The target is the bacterial endoribonuclease YbeY: MNTGKFNRVNFEINKLTPDKTSVVFLKKIAENTVKIIKLKGFNEISIAIVCNTRMKNLNRKYRGKNETTDVLAFDYGEIFICLPQAKRQAKKIKHSLKKELAILLIHGILHLAGYNDRTKSGYNKMVKLQEDLCQRTI

The starting binder is a nanobody of 117 residues: QVQLQESGGGLVQAGGSLRLSCKASGITISKYFMTWYRQAPGKERELVALISERGGTKTVDSVKGRFTISRDNVQNTVYLEMNNLKPEDTAVYYCNAWNLRSGLDYWGQGTQVTVSS

Backbone model:
């Protein structure tokens, strides 16, 4: 009678600013992340990769901040990743853009799961989990 | 050519309810972030609620549980249900349509909501 209660999430990835990183790879990262953290409350999560201008617009209009950022997550299940910021961060840290996009995507999903990086303790928990998830999937 | 027409504002007693409407023409609202902002006298315009092009909603904490954003894609209209109104909800309420892909940004002229104690 009942179909059971699966926490199955459909992912849509939209590259509004194109790059070489595989959509299949990013979906795999997202799927593994939600599985491992046992994310609840989402049937669908949308990910958009955007330019500086769109990220600044999103941040200003919906966060009240007049600046760009690397990733924004909306509680209803939408994640925005700024490609130029990701490129700058990847270069600074000296790892691939592919790895940086995976980290930012994981970060967005952790925010949807209720993780908080506004405190030092919350930030440290998020960073550790991001590293663990990257190692398991990349 | 693009118009956002707000309606449904007015004077209401504290604890009362109002429903704001934003009828759009010249755009298809399901392709836009549709947002209600408000601006009280002497204050900056602030976000109240949004409904994304994908239908996800966000409501700011100060009105969470009291206000609900929704849309009717057939009528091309966005709504803000406002319950348990408080004097601090007094403001001009603005409808905004923003397209993520193009950056096109449209504003209505606003509707006054006044909540008396």
């Amino acid at each position: 009678m009942n179909t059971g209660k699966f926490n199955r999430v459909n992912f849509e990835i939209n590259k509004l600013t194109p790059d070489k990183t595989s959509v299949v790879f990013l979906k795999k990262i997202a799927e593994n992340t939600v599985k491992i953290i046992k994310l609840k409350g989402f049937n669908e999560i949308s990910i958009a990769i955007v330019c500086n201008t769109r990220m600044k617009n999103l941040n200003r209009k919906y966060r009240g901040k007049n600046e760009t950022t690397d990733v924004l997550a909306f509680d209803y299940g939408e994640i925005f990743i700024c490609l130029p910021q990701a490129k700058r961060q990847a270069k600074k840290i000296k790892h691939s853009l592919k790895k940086e996009l995976a980290i930012l995507l994981i970060h967005g999903i952790l925010h949807l799961a209720g993780y908080n990086d506004r405190t030092k303790s919350g930030y440290n928990k998020m960073v550790k989990l991001q590293e663990d998830l990257c190692q398991r999937t990349i | 050519q693009v118009q956002l027409q707000e309606s449904g504002g007015g004077l209401v007693q504290a604890g009362g309810s109002l429903r704001l409407s934003c009828k759009a023409s010249g755009i298809t609202i399901s392709k836009y972030f549709m947002t209600w902002y408000r601006q009280a006298p002497g204050k900056e315009r602030e976000l109240v609620a949004l409904i994304s092009e994908r239908g996800g909603t966000k409501t700011v904490d100060s009105v969470k549980g009291r206000f609900t954003i929704s849309r009717d894609n057939v009528q091309n209209t966005v709504y803000l249900e406002m319950n348990n109104l408080k004097p601090e909800d007094t403001a001009v309420y603005y409808c905004n349509a923003w397209n993520l892909r193009s950056g096109l940004d449209y504003w209505g002229q606003g509707t006054q909501v006044t909540v008396s104690s």

The site on YbeY combines a helical face (Arg54, Asn57, Leu58, Lys61, Tyr62), strand residues (Glu12, Asn14, Ser46, Phe74, Glu78, Phe80) and the loop residues Leu16 and Tyr76. The nanobody's CDR3 lies mainly against the helical face, while CDR2 reaches the strands and Tyr76. Numbering runs sequentially along each chain and follows no antibody scheme. All structures and outcomes here are computed, not measured by experiment. Each step modifies the best design so far, called the template.

Step 1 changes the binder's leucine 50 to phenylalanine and glycine 56 to proline, both in CDR2. Leu50 rests against target Tyr62, and Gly56 only grazes target Tyr76. The pair boosts predicted affinity and becomes the template. Phe50 now touches target Tyr62, Phe74 and Tyr76, and Pro56 lies against Tyr76. Nearby, binder Thr35 gains packing and a hydrogen bond with target Tyr62, while binder Lys58 leaves target Phe74 for a salt bridge with Asp75. The added rings probably fill out this aromatic patch, although neither substitution can be credited alone.

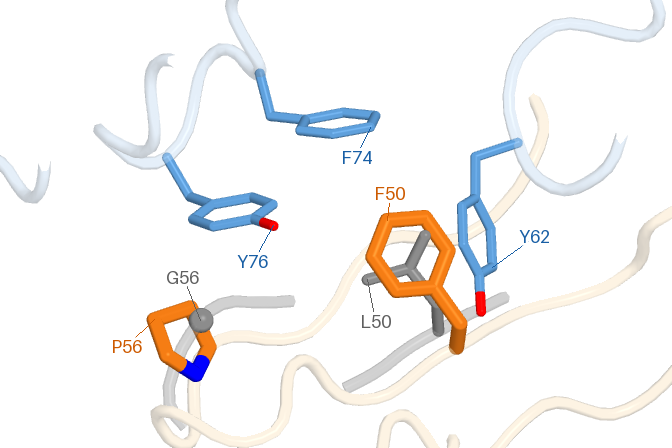
Leucine 50 to phenylalanine and glycine 56 to proline, with old side chains gray, new ones orange, and target Tyr62, Phe74 and Tyr76 blue. Dashes in these pictures mark polar contacts in a single prediction; only those that persist from model to model count as bonds in the text.

Step 2 changes leucine 100 to tyrosine and serine 102 to lysine in CDR3. Leu100 contacts target Leu16, Leu58 and Phe80, and both original residues hydrogen-bond through their backbones to target Arg54. Predicted affinity falls sharply relative to the template. Tyr100 trades target Leu58 for Ala48, Lys102 loses the backbone bond, and binder Thr35 no longer packs against target Tyr62. The tyrosine may fit poorly, or the lysine may be repelled by the arginine.

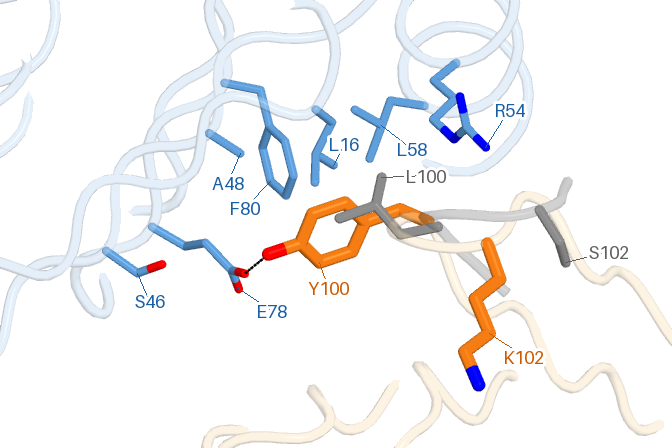
Leucine 100 to tyrosine and serine 102 to lysine, with target Leu16, Ala48, Arg54, Leu58 and Phe80.

Step 3 changes aspartate 105 to glutamate, at a CDR3 position that forms a salt bridge with target Lys61. The computed verdict on binding is unfavorable. The salt bridge survives, but hydrogen bonds are lost from binder Asn96 to target Lys61 and from binder Thr35 to target Tyr62. The extra methylene group plausibly shifts this polar network, so conserving charge need not conserve geometry.

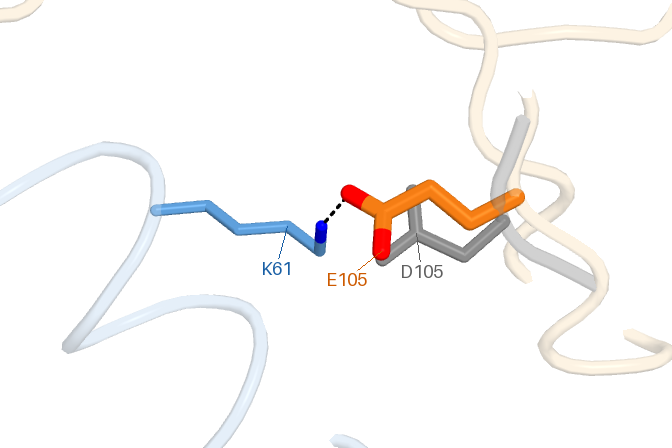
Aspartate 105 to glutamate, beside target Lys61.

Step 4 changes phenylalanine 50 to threonine and proline 56 to arginine. Phe50 spans target Tyr62, Phe74 and Tyr76, and Pro56 adjoins Tyr76. Relative to the template, the pair is predicted to strongly disfavor complex formation. No reliable arrangement of the complex emerges, so new contacts cannot be assigned. A small polar side chain and a charged one are probably poor replacements for rings on an aromatic surface.

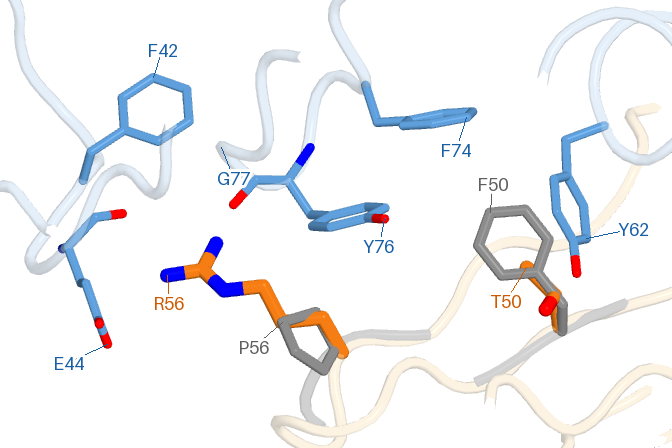
Phenylalanine 50 to threonine and proline 56 to arginine, overlaid on the template's pose near target Tyr62, Phe74 and Tyr76.

Step 5 changes phenylalanine 33 to leucine in CDR1 and returns phenylalanine 50 to leucine. Both rings contact target Tyr62. The substitutions severely compromise predicted affinity, and the binder cannot be placed with confidence. Removing both rings may leave Tyr62 poorly covered. The starting design accommodates Leu50, which casts suspicion on position 33 without isolating its effect.

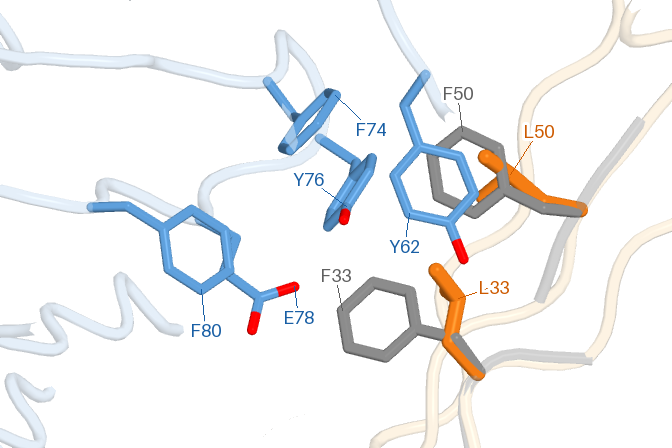
Phenylalanines 33 and 50 to leucine, overlaid on the template's pose near target Tyr62, Phe74 and Tyr76.

Step 6 changes serine 102 to glycine, where the binder's backbone hydrogen-bonds to target Arg54. Modelled affinity drops far below the template's, and no dependable pose is found. Glycine could in principle make the same bond, so the contacts alone do not explain this. Its greater flexibility may unsettle the CDR3 loop.

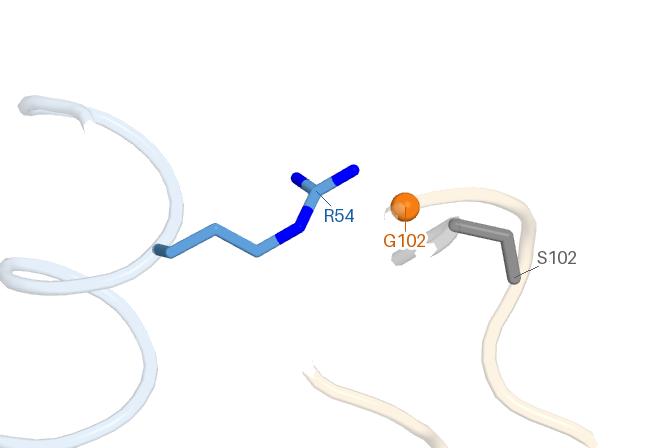
Serine 102 to glycine, beside target Arg54.

Step 7 changes glycine 103 to proline, at a CDR3 position that only brushes target Arg54. The predicted effect on binding is strongly unfavorable. Pro103 remains peripheral, yet binder Tyr37 and Asn96 lose their hydrogen bonds to target Lys61, and binder Arg54 loses one to target Ser46. Proline restricts backbone angles, and a reshaped loop may alter how the whole nanobody sits.

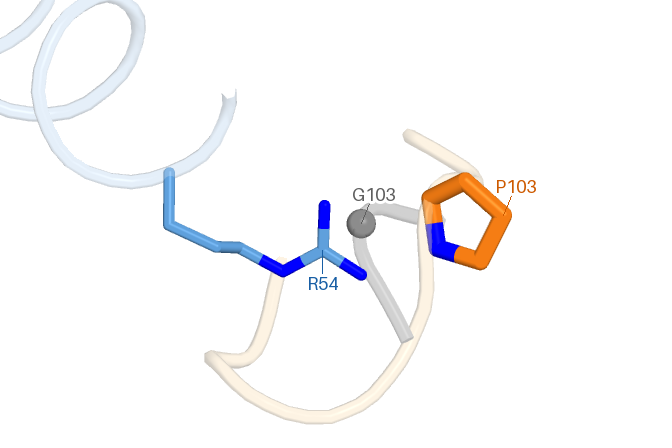
Glycine 103 to proline, beside target Arg54.

Step 8 changes the binder's phenylalanine 33 to leucine and arginine 54 to phenylalanine. Phe33 touches target Tyr62, while the CDR2 arginine forms salt bridges with target Glu12 and Glu44 and a hydrogen bond with Ser46. In the model, the pair seems to greatly hinder complex formation, leaving the binding geometry unresolved. Phenylalanine cannot replace those polar interactions, but the smaller side chain at 33 may also contribute.

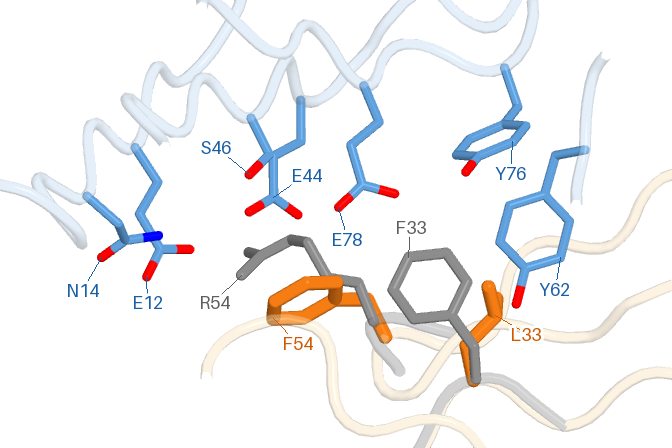
Phenylalanine 33 to leucine and arginine 54 to phenylalanine, overlaid on the template's pose near target Glu12, Glu44, Ser46 and Tyr62.

Step 9 changes tryptophan 98 to phenylalanine in CDR3. Trp98 lies across target Arg54, Asn57, Leu58, Lys61 and Tyr62. This single substitution greatly weakens predicted affinity and yields no trustworthy pose. Aromatic character alone appears insufficient, probably because the larger indole is needed to span the helical face.

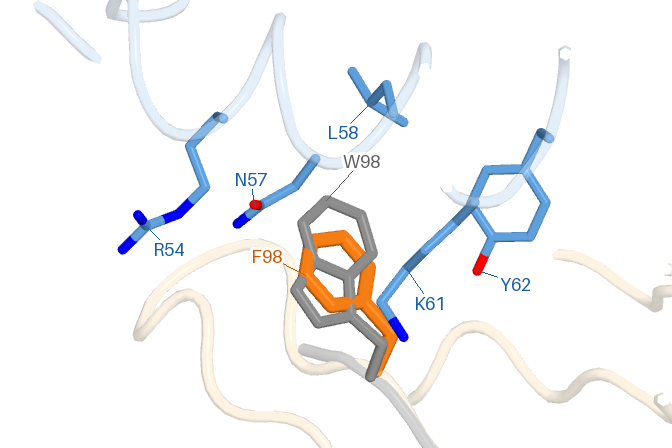
Tryptophan 98 to phenylalanine, overlaid on the template's pose with target Arg54, Asn57, Leu58, Lys61 and Tyr62.

Step 10 changes serine 102 to tryptophan, again at the backbone contact with target Arg54. Predicted affinity decreases relative to the template. The hydrogen bond persists, but neighboring binder Arg101 loses contact with target Leu16. The bulky ring gains no packing of its own and may nudge the loop aside.

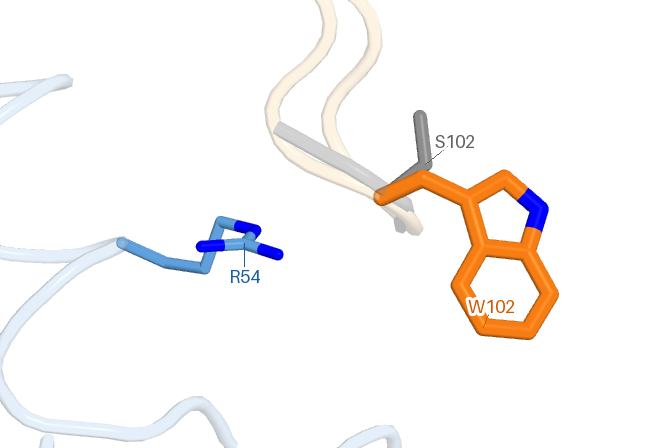
Serine 102 to tryptophan, beside target Arg54.

Step 11 changes serine 102 to threonine, at the same contact with target Arg54. The computed verdict on binding is about neutral, and the template keeps serine. Thr102 preserves the backbone bond and adds nothing new. Taken with glycine and tryptophan, this suggests that a small side chain supports the loop without crowding it.

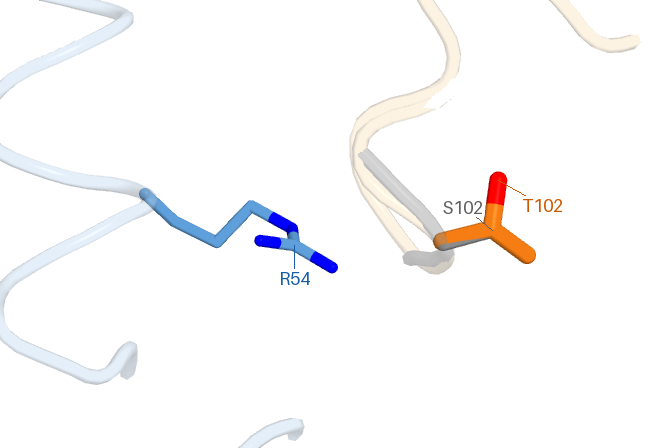
Serine 102 to threonine, beside target Arg54.

Step 12 changes phenylalanine 33 to tyrosine and aspartate 105 to tyrosine. Phe33 meets target Tyr62, and Asp105 pairs with target Lys61. Complex formation is predicted to be much less favorable than with the template, and the binder's placement is uncertain. Losing the charge opposite Lys61 is a plausible cause, though the added hydroxyl at 33 could also be hard to accommodate.

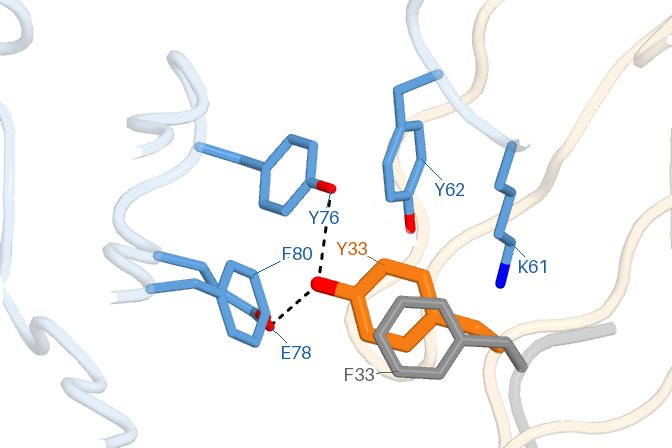
Phenylalanine 33 to tyrosine, with target Lys61, Tyr62, Tyr76, Glu78 and Phe80.

Step 13 changes phenylalanine 33 to valine and serine 52 to threonine. Phe33 contacts target Tyr62, while Ser52 in CDR2 touches target Tyr76 and hydrogen-bonds to Glu78. The substitutions sharply reduce expected affinity, with no convincing model of the complex. Valine may be too short to reach Tyr62, and threonine's methyl group may crowd its neighbors; the effects cannot be separated.

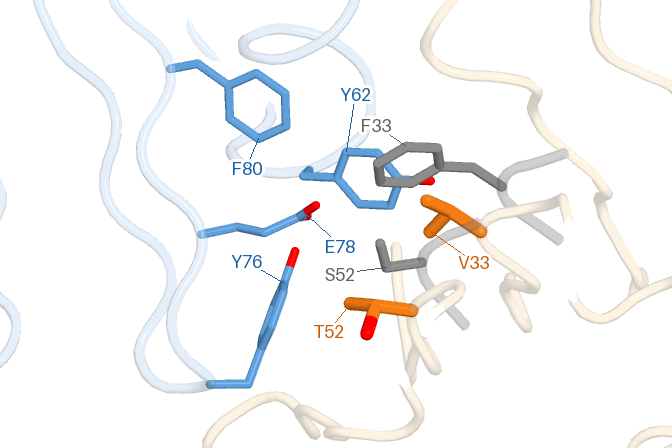
Phenylalanine 33 to valine and serine 52 to threonine, with target Tyr62, Tyr76, Glu78 and Phe80.

Step 14 changes phenylalanine 50 to tyrosine and lysine 58 to isoleucine in CDR2. Phe50 sits among target Tyr62, Phe74 and Tyr76, and Lys58 pairs with target Asp75. Predicted affinity is far lower than the template's, and the pose is unreliable. The variant both adds a hydroxyl within the aromatic patch and replaces a salt-bridging residue with a branched nonpolar one, and either could be costly.

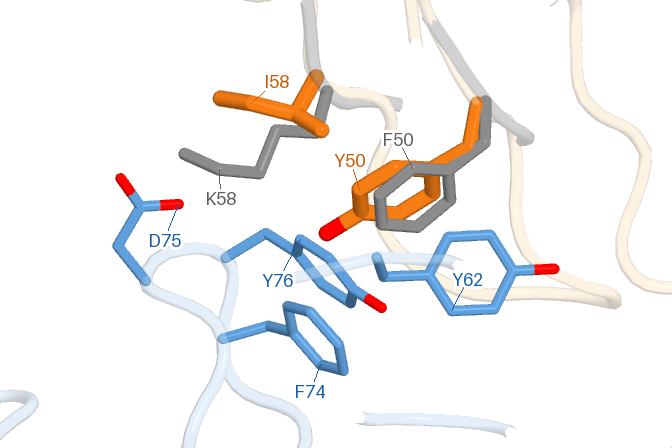
Phenylalanine 50 to tyrosine and lysine 58 to isoleucine, overlaid on the template's pose with target Tyr62, Phe74, Asp75 and Tyr76.

Step 15 changes phenylalanine 50 to arginine and serine 102 to aspartate. The original residues contact the target's aromatic patch and its Arg54, respectively. The binding prediction is highly unfavorable, and no well-defined complex results. A charge buried among the rings would probably be expensive, although aspartate could also disturb CDR3.

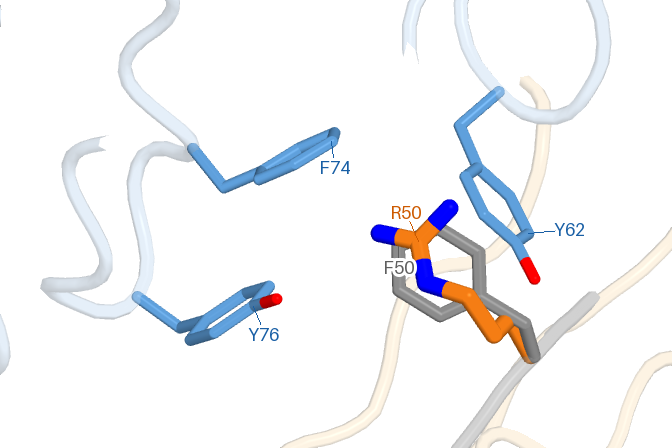
Phenylalanine 50 to arginine, overlaid on the template's pose with target Tyr62, Phe74 and Tyr76.

Step 16 changes lysine 58 to leucine, at the binder position that forms the salt bridge with target Asp75. Relative to the template, the substitution is predicted to favor complex formation, and it is carried forward with Phe50 and Pro56. The new leucine gives up the salt bridge and settles against target Phe74 and Tyr76. Exposed ion pairs often contribute little because water competes for both charges, so covering more of the aromatic patch is likely the better exchange.

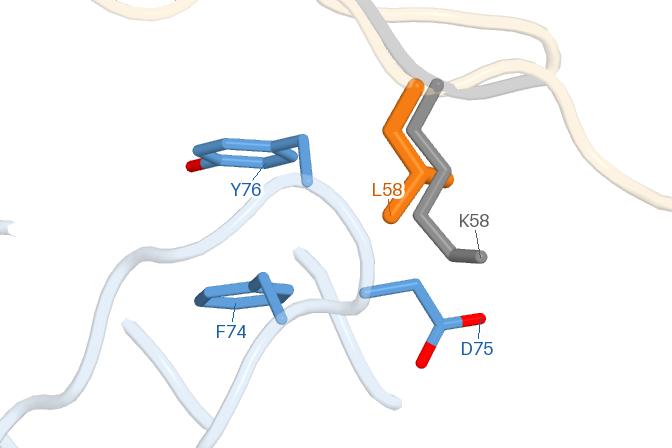
Lysine 58 to leucine, with target Phe74, Asp75 and Tyr76.

Step 17 changes phenylalanine 50 to tyrosine alone, on the new template. Phe50 still contacts target Tyr62, Phe74 and Tyr76. The substitution severely compromises predicted affinity, and the binder finds no reliable position. Here the hydroxyl is the only difference, which suggests that it lacks either room or a hydrogen-bonding partner. Tyrosine could therefore account for step 14 as well, leaving the effect of isoleucine at 58 unknown.

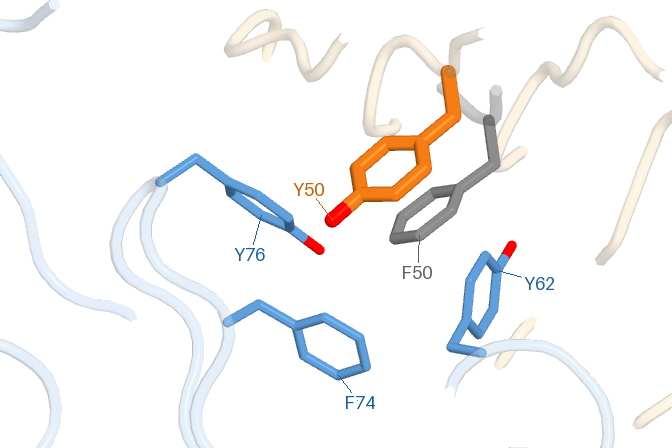
Phenylalanine 50 to tyrosine, with target Tyr62, Phe74 and Tyr76.

Step 18 changes tryptophan 98 to glutamine and aspartate 105 to tyrosine. Trp98 covers the target's helical face, including the Lys61 with which Asp105 pairs. Computed affinity decreases steeply relative to the template, and the new contacts cannot be established. Losing a broad packing surface together with a complementary charge probably leaves CDR3 with little hold on the helix.

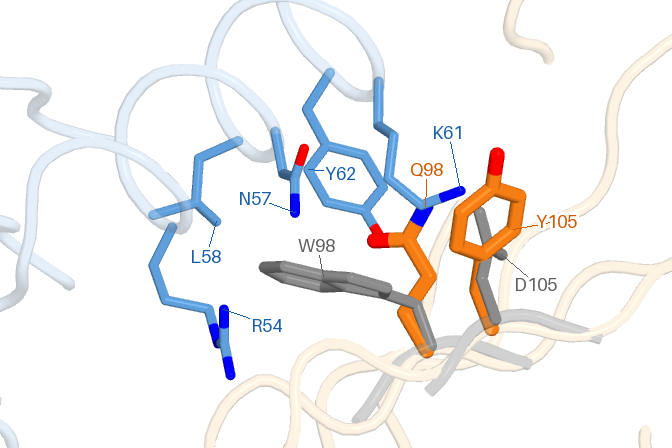
Tryptophan 98 to glutamine and aspartate 105 to tyrosine, overlaid on the template's pose with target Arg54, Asn57, Leu58, Lys61 and Tyr62.

The best design overall comes from step 16 and carries leucine 50 to phenylalanine, glycine 56 to proline and lysine 58 to leucine. It is predicted to be far better than the starting nanobody, and its interface is modelled with confidence.

Its sequence is: QVQLQESGGGLVQAGGSLRLSCKASGITISKYFMTWYRQAPGKERELVAFISERGPTLTVDSVKGRFTISRDNVQNTVYLEMNNLKPEDTAVYYCNAWNLRSGLDYWGQGTQVTVSS

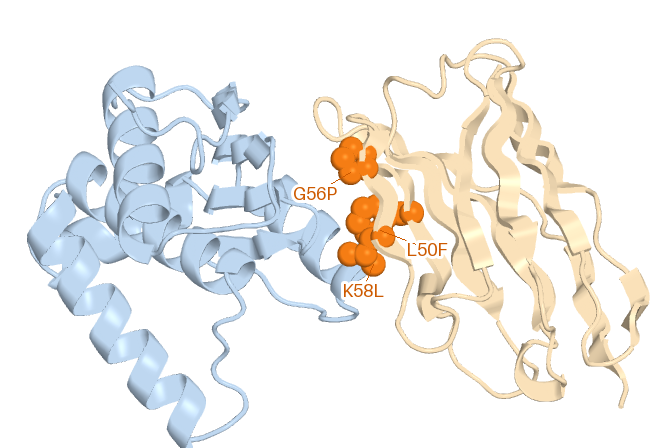
The whole final complex, with YbeY pale blue, the nanobody pale orange, and side chains that differ from the start as orange spheres.

The predictions favor a binder that covers the target's Tyr62, Phe74 and Tyr76 with closely fitting nonpolar side chains. Binder Phe50, Pro56 and Leu58 do this, while Phe33, Thr35 and Leu47 help enclose target Tyr62. Against the helical face, the favored residues are tryptophan at 98, leucine at 100 and a small serine or threonine at 102. The preferred designs also keep the surrounding polar contacts: binder Asp105, Asn96 and Tyr37 with target Lys61, binder Arg54 with target Glu12 and Ser46, and binder Ser52 with target Glu78.

Single substitutions in the binder argue against a hydroxyl on the ring at 50, a smaller ring at 98, glycine or tryptophan at 102, proline at 103 and a longer acid at 105. The case for keeping Phe33, Ser52, Arg54 and Leu100 is less direct, since each is replaced only alongside another residue. On the whole, the predictions favor extending nonpolar contact from CDR2 while preserving the shape and chemistry of CDR3.